Interviewer: A lone tyrosine sits on a strand at an otherwise helical site on our target, a type II toxin-antitoxin RelE/ParE family toxin from Eubacteriales.

The target sequence, possibly one domain of the protein, is: MKLRYTPEARADVREMLEYIRETLKNPLAANRIAARLLESCSRLKDQPLMGATLAEKVGRETDLRYLISGKHIVFYRVEDDAVSVIRILDGRTNYMRVLFHEQN

The starting binder, a nanobody of 118 residues, is: QVQLVESGGGLVQPGGSLRLSCAASGFIFRYSIHNWYRQVPGQGLEWVTSIIGPFLKSYADSVKGRFTVSRDNPKSTVSLQMNSLKPEDTGVYYCMAIGFRDGFIPHWGQGTQVTVSS

The predicted pose of the binder on its target:
Amino acid sequence: MKLRYTPEARADVREMLEYIRETLKNPLAANRIAARLLESCSRLKDQPLMGATLAEKVGRETDLRYLISGKHIVFYRVEDDAVSVIRILDGRTNYMRVLFHEQN
Amino acid sequence: QVQLVESGGGLVQPGGSLRLSCAASGFIFRYSIHNWYRQVPGQGLEWVTSIIGPFLKSYADSVKGRFTVSRDNPKSTVSLQMNSLKPEDTGVYYCMAIGFRDGFIPHWGQGTQVTVSS
Repeated sequence: MKLRYTPEARADVREMLEYIRETLKNPLAANRIAARLLESCSRLKDQPLMGATLAEKVGRETDLRYLISGKHIVFYRVEDDAVSVIRILDGRTNYMRVLFHEQN
Repeated sequence: QVQLVESGGGLVQPGGSLRLSCAASGFIFRYSIHNWYRQVPGQGLEWVTSIIGPFLKSYADSVKGRFTVSRDNPKSTVSLQMNSLKPEDTGVYYCMAIGFRDGFIPHWGQGTQVTVSS
């Protein structure tokens, strides 16, 4: 299957890398974290169902699946001819608010 | 065994363009970290750009908007398109790669000379 990243998912990875580089002042570790995360996403081409269903985790109606990579959660959808990575969010935050566009 | 071979350097006038190539072998190319560094006369080694995976790119402030890094997975190459070149860009450009599956050990090419002069 093809692997796609939404513009939002691409921005999520950029922001993560920039944050880690600037905040932790360890560019080698930042690069390794980014590379490990993107390698995990690449496996979805061959194993699109390897992540868990988000609906079971949160008790809501959604077609999203998720993968955990370190402290980050990769949210993705299996489509007819591709796997689409929708968002990549810090698992320690209120990612439900971001995913479902909920406000306070 | 990891091998990196740079090419595409040369002499160009200010405002001109060059395209550098880095041919890589000996590890899983798609998911490695590729970098360009340059040795500018009278200065230390300077980071220029990085590409990680299929789309994640970053650039030094001095080259943003003028340089573009890209990767061609079928050819196992990383390229650096350098536009609007300035005399300050003169130096030896090195490709450096870090393979995900070899413990993130850096591998360096031998360098290619870029000279920007009238």

What kind of evidence do we have?

Designer: Every structure and every shift in binding is a computed prediction, with no measurement to confirm it. Numbering runs sequentially along each chain, without an antibody scheme. Each variant is compared with the working design, meaning the best so far.

Interviewer: Gain, loss or no change from D102G?

Designer: A predicted loss. The binder's Asp102, in CDR3, has no steady contact with the target, yet with glycine there the nanobody cannot be placed with confidence. The contacts don't explain this, though glycine may make the loop too flexible. Asp102 stays.

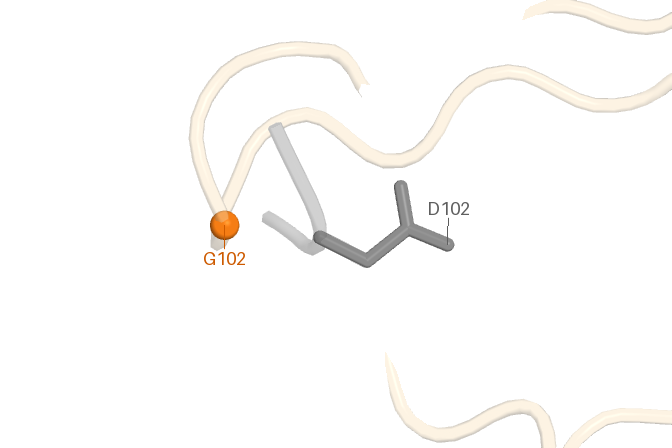
The binder's D102G change, with the old side chain gray and the new one orange; target residues, blue in close-ups, are too distant to appear. Dashes in these pictures mark polar contacts in a single prediction; the discussion ignores those that don't recur across predictions.

Interviewer: Can I33F with P54W be regarded as beneficial?

Designer: No, the pair is predicted to be detrimental and is dropped. The binder's Ile33, in CDR1, rests against the target's Asn31 and Ala35, while Pro54 in CDR2 just grazes that lone target tyrosine, Tyr5. With both enlarged, no reliable binding arrangement emerges. Tryptophan may crowd the site, or the loop may miss its proline, but neither change is tested alone.

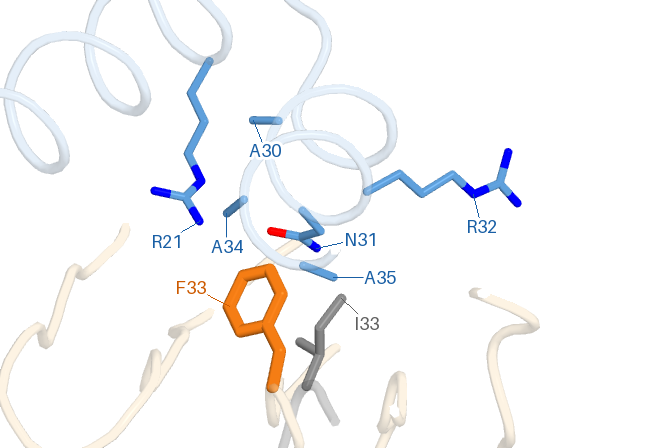
I33F on the binder, near the target's Asn31, Arg32, Ala34 and Ala35.

Interviewer: Is Y31Q predicted to improve on the working design?

Designer: No, it comes out roughly equal, so Tyr31 stays. This CDR1 tyrosine lies against the target's Ser42 and hydrogen-bonds to its Lys45, whereas glutamine makes no lasting contact. The binder's Arg30 also ceases to sit near the like charge of target Lys45, while the binder's Lys64 comes close to target Arg21. The tyrosine's contacts appear dispensable.

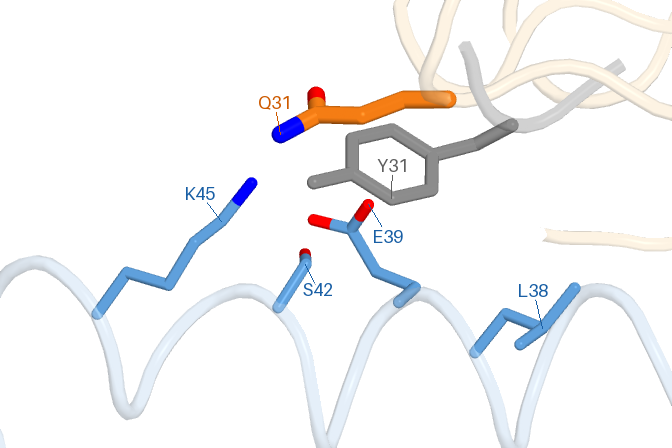
Y31Q on the binder, with the target's Leu38, Glu39, Ser42 and Lys45.

Interviewer: Tighter or looser binding after I33Y and G103F?

Designer: Looser, by prediction, and neither is kept. Binder position 33 trades an aliphatic side chain against the target's Asn31 and Ala35 for a ring with a polar hydroxyl. Gly103 in CDR3, which has no stable target contact, gains a bulky ring. The variant's placement is uncertain. Burying a hydroxyl can be costly, as can replacing a loop glycine, and either could be responsible.

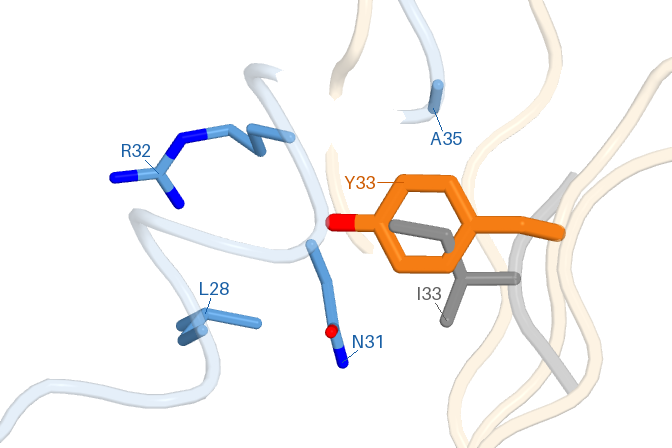
I33Y on the binder, with the target's Leu28, Asn31, Arg32 and Ala35.

Interviewer: Evaluate the effect of P54I on affinity.

Designer: Predicted affinity falls sharply, so Pro54 stays. The binder's proline only brushes the target's Tyr5, yet isoleucine leaves no convincing bound position. So light a contact hardly accounts for so large a loss. My inference is that proline, with its restricted backbone, shapes CDR2, or that a branched side chain doesn't fit there.

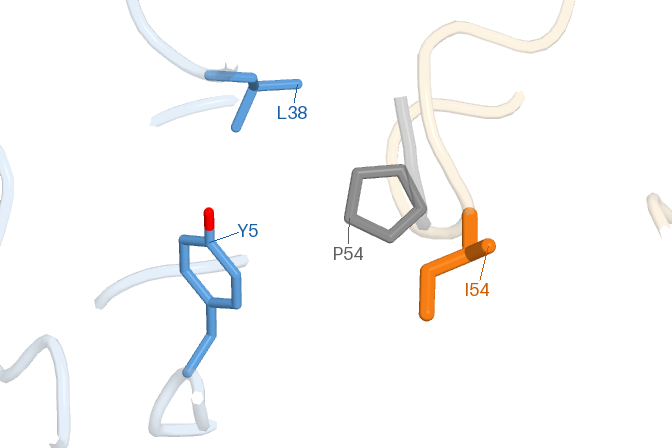
The P54I variant laid onto the earlier design's pose, beside the target's Tyr5 and Leu38.

Interviewer: If R30M and F104R were made, would binding suffer?

Designer: Yes, it is expected to suffer, and both are discarded. Methionine removes a CDR1 positive charge near the target's Lys45. Meanwhile the binder's Phe104, in CDR3, lies against target Arg32, so arginine there could bring like charges together. That repulsion is a plausible cause, but the changes come together and the variant has no dependable pose.

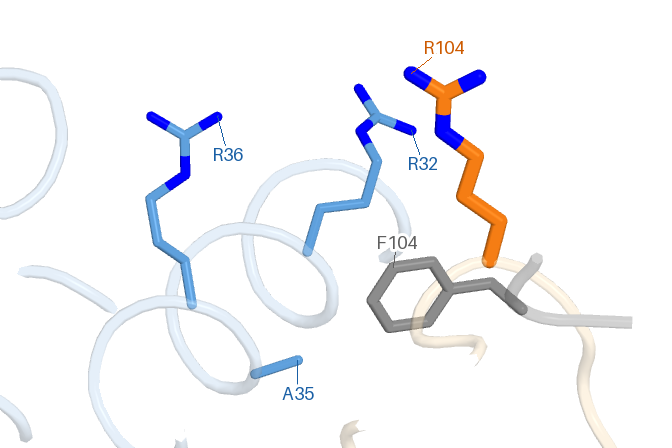
F104R on the binder, with the target's Arg32, Ala35 and Arg36.

Interviewer: Is R30Q a gain, a loss or no change?

Designer: No real change is predicted. Glutamine removes the like-charge pairing between the binder's Arg30 and the target's Lys45, and forms no steady contact of its own. That repulsion seems to cost little, perhaps because water screens it. The working design keeps Arg30.

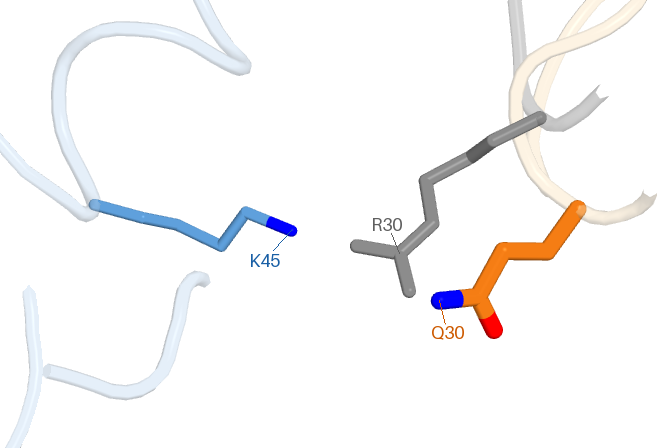
R30Q on the binder, beside the target's Lys45.

Interviewer: Does L56G benefit engagement of the target?

Designer: No, it is computed to be inconsequential, so Leu56 remains. This CDR2 leucine nestles against the target's Val13, Arg14, Leu17 and Leu38. Glycine gives all that up, and the nanobody shifts. Binder Ile33 gains target Ala34 and Leu38, binder Ile52 trades target Asn31 and Ala35 for Leu17, and binder Tyr31 loses its hydrogen bond to target Lys45. The new packing may compensate for what is lost.

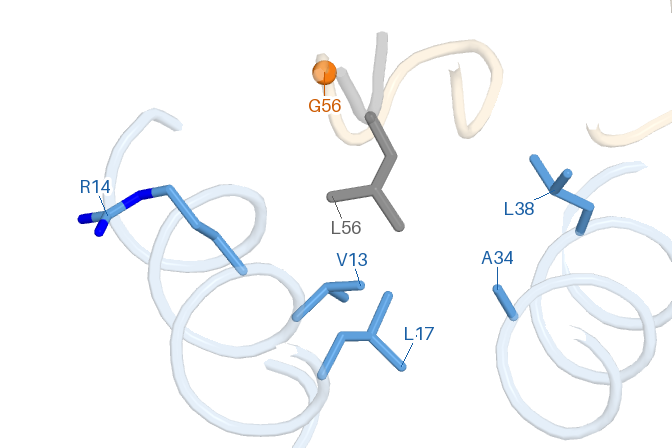
L56G on the binder, with the target's Val13, Arg14, Leu17, Ala34 and Leu38.

Interviewer: Would Y31E with F55D be an improvement?

Designer: No, a predicted step backward, and it is set aside. The binder's Phe55, in CDR2, sits among the target's Tyr5, Arg10, Val13 and Leu38. With acids replacing it and Tyr31, the docking becomes doubtful. Since binder position 31 tolerates glutamine, I suspect the aspartate, which is short and charged for a largely hydrophobic patch, though the glutamate may contribute.

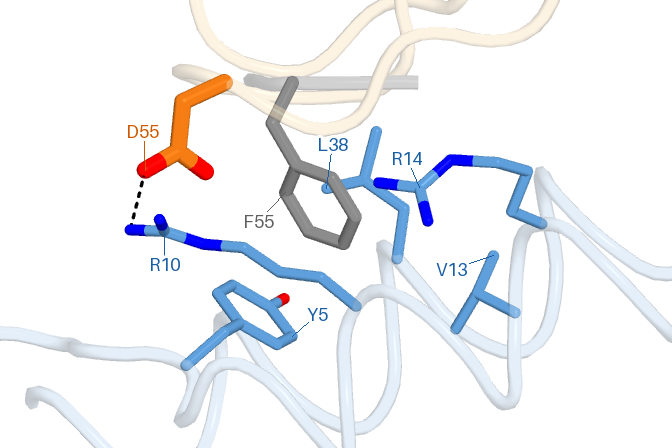
F55D on the binder, among the target's Tyr5, Arg10, Val13, Arg14 and Leu38.

Interviewer: Tighter or looser with R30K and G53N?

Designer: Much looser in the prediction, so neither carries forward. Lysine preserves the binder's positive charge near target Lys45. Asparagine adds a polar side chain in CDR2, where Gly53 only skims target Leu38. No trustworthy pose results. The indifference to R30Q points toward asparagine being poorly accommodated, but that is an inference.

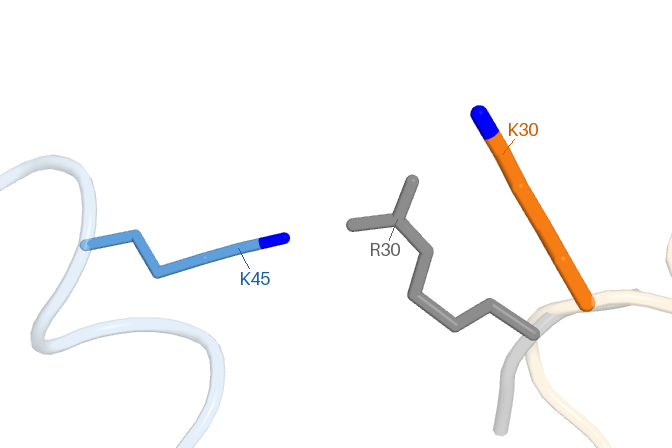
R30K on the binder, beside the target's Lys45.

Interviewer: What do I33L and L56Y do to affinity?

Designer: Modelled affinity decreases, and the working design stands. Leucine alters the branching of the binder side chain facing target Asn31 and Ala35. Tyrosine puts a large ring where the binder's Leu56 meets target Val13, Arg14, Leu17 and Leu38. Poor shape matching at either spot is possible, but the complex is too uncertain to say which.

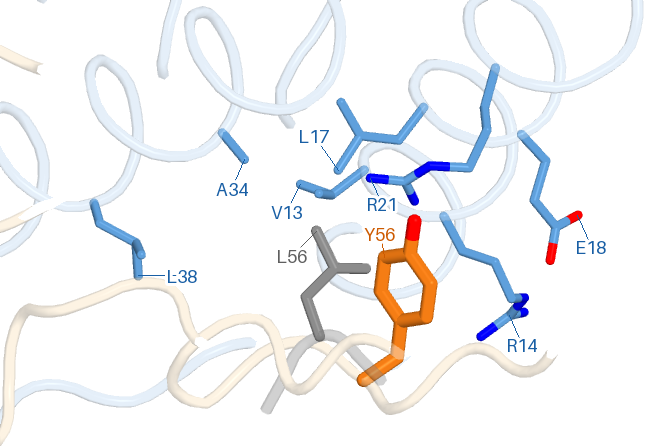
L56Y on the binder, with target residues including Val13, Arg14, Leu17 and Leu38.

Interviewer: Would binding suffer with F55Y and F100V?

Designer: Yes, it is predicted to suffer badly, so both phenylalanines stay. Tyrosine adds a hydroxyl to the binder ring lodged by target Val13 and Leu38. Valine shrinks CDR3's Phe100, which lies along target Ala35, Arg36 and Glu39. The variant finds no clear seat. An unsatisfied hydroxyl, lost packing or both could explain it.

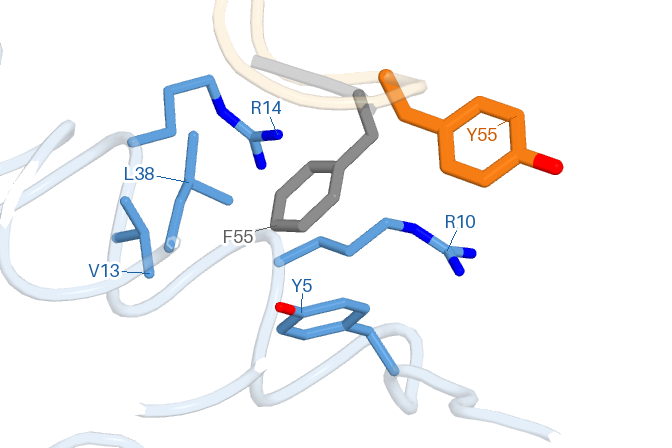
F55Y on the binder, among the target's Tyr5, Arg10, Val13, Arg14 and Leu38.

Interviewer: Gain, loss or no change from F104Y?

Designer: A computed loss, so Phe104 is retained. The binder's ring lies against the target's Arg32, and merely adding a hydroxyl makes the placement unreliable. Tyrosine can ordinarily stack on arginine too, so that contact doesn't explain the result. The position may prefer a nonpolar side chain, which would also fit the variant containing F104R.

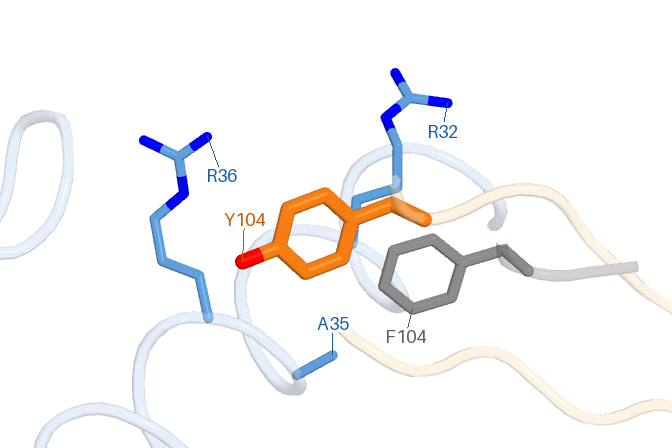
F104Y on the binder, with the target's Arg32, Ala35 and Arg36.

Interviewer: Can L56H with F100L be called beneficial?

Designer: No, it is predicted to be strongly detrimental and is left behind. Histidine brings a polar ring to the binder position facing target Val13 and Leu17, while leucine replaces the ring along target Ala35, Arg36 and Glu39. Two packing regions are altered at once, and without a credible pose I cannot divide the blame.

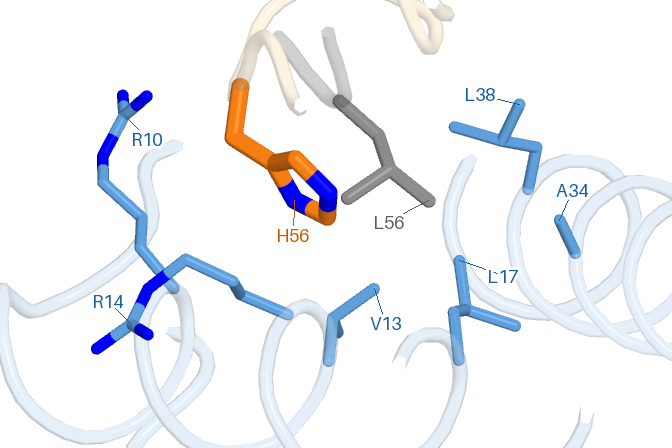
L56H on the binder, with target residues including Val13, Arg14, Leu17 and Leu38.

Interviewer: Is I98M expected to improve on the working design?

Designer: Yes, a predicted improvement, and it becomes the working design. The binder's Ile98, in CDR3, scarcely reaches the target's Leu28, whereas methionine packs against it. A longer, unbranched, flexible side chain probably closes the gap to that hydrophobic residue. As the only change, it earns the credit.

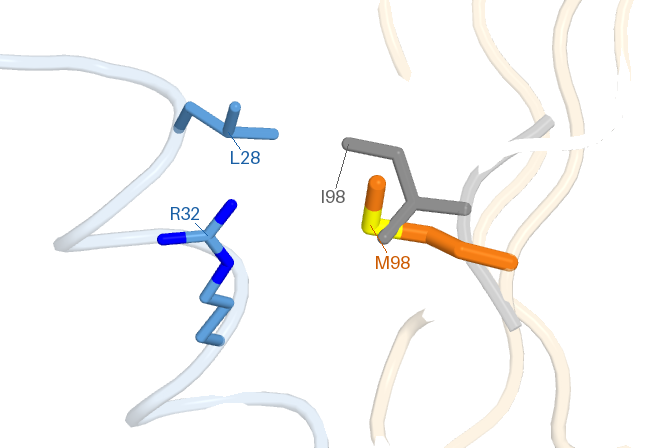
I98M on the binder, with the target's Leu28 and Arg32.

Interviewer: Tighter or looser after adding I33F and G53P?

Designer: Tighter, as modelled, and both join Met98 in the working design. The binder's Phe33 meets target Asn31 and Ala35 just as isoleucine does, and Pro53, like glycine, only grazes target Leu38. Binder Ile52 loses its contact with target Ala34, so the contacts don't explain the gain. Proline may stiffen CDR2, or the ring may fill space better. I33F also appears in the losing pair with P54W, so its partner or background evidently matters.

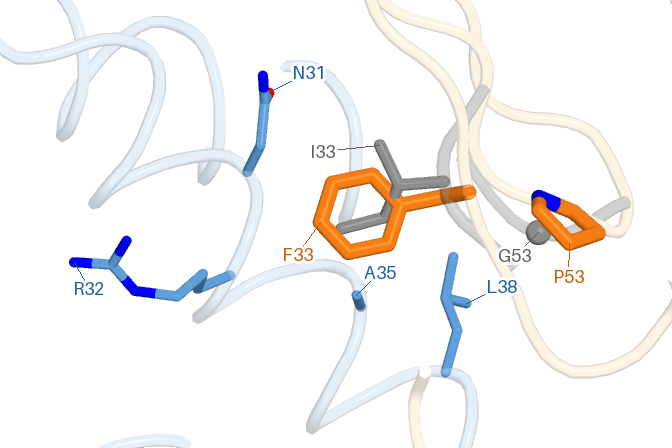
I33F and G53P on the binder, with the target's Asn31, Arg32, Ala35 and Leu38.

Interviewer: Evaluate the effect of L56I and F100T on affinity.

Designer: Predicted affinity increases, and both are kept. The binder's Ile56 holds only target Val13, giving up leucine's contacts with Arg14, Leu17 and Leu38. The binder's Phe100 by now touches only target Ala35, while threonine meets both Ala35 and Glu39. Binder Phe33 also gains target Leu28. More compact side chains may let the nanobody settle better, and polar threonine may suit the neighbouring glutamate, but neither change is isolated.

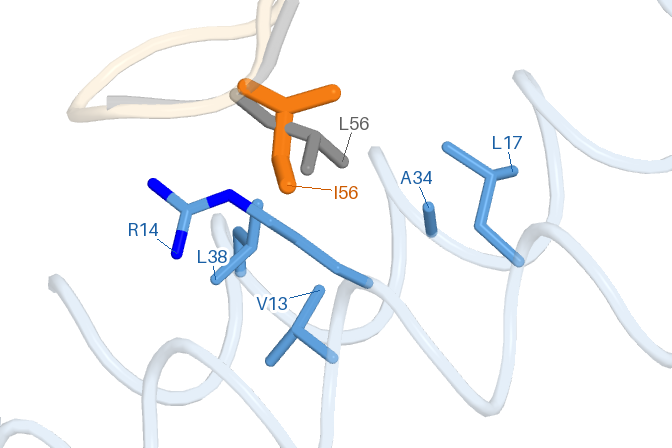
L56I on the binder, with the target's Val13, Arg14, Leu17, Ala34 and Leu38.

Interviewer: Which design is best overall?

Designer: That one, carrying I33F, G53P, L56I, I98M and F100T. It is predicted to bind far better than the start, with moderate confidence in the modelled interface.

Its sequence is: QVQLVESGGGLVQPGGSLRLSCAASGFIFRYSFHNWYRQVPGQGLEWVTSIIPPFIKSYADSVKGRFTVSRDNPKSTVSLQMNSLKPEDTGVYYCMAMGTRDGFIPHWGQGTQVTVSS

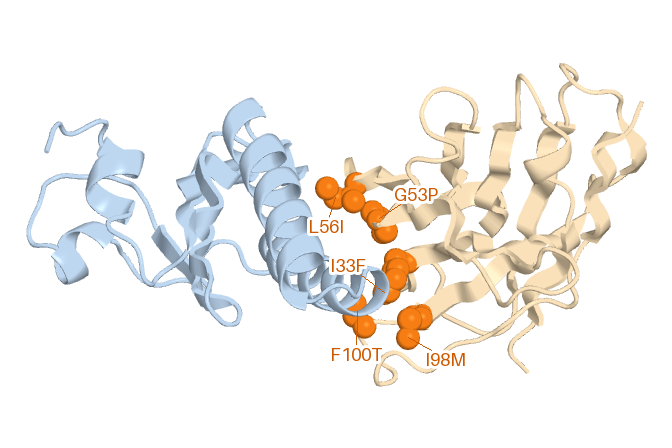
The whole final complex, with the target pale blue, the binder pale orange and the side chains that differ from the start as orange spheres.

Interviewer: What does this target want from a binder?

Designer: The predictions favor hydrophobic packing on two patches. Around the target's Tyr5, Arg10, Val13 and Leu38, they favor a CDR2 with Pro54, the plain aromatic ring of Phe55 and a compact aliphatic residue such as Ile56. Pro53 may help hold that loop's shape.

Along the target helix from Leu28 to Arg36, they favor nonpolar side chains with enough reach. The binder's Phe33 and Ile52 cover target Asn31 and Ala35, its Met96 and Met98 meet target Leu28, and its Phe104 lies against target Arg32 and Arg36. Of the retained changes, only I98M shows a benefit on its own.

Polar residues complete the model. The binder's small Thr100 sits by target Ala35 and Glu39, and its Ser50 and Ser58 hydrogen-bond to target Asn31 and Arg21 respectively. Its Arg101 forms a salt bridge with target Glu39, though close to the like charge of target Arg43. Those serines and that arginine are never varied, so their worth is uncertain. Binder positions 30 and 31 each accept glutamine with little effect.

On the binder, the predictions argue most directly against isoleucine at 54, glycine at 102 and tyrosine at 104. More tentatively, because the evidence comes from paired changes, they disfavor asparagine at 53, tryptophan at 54, added polarity at 55, rings at 56 and positive charge at 104.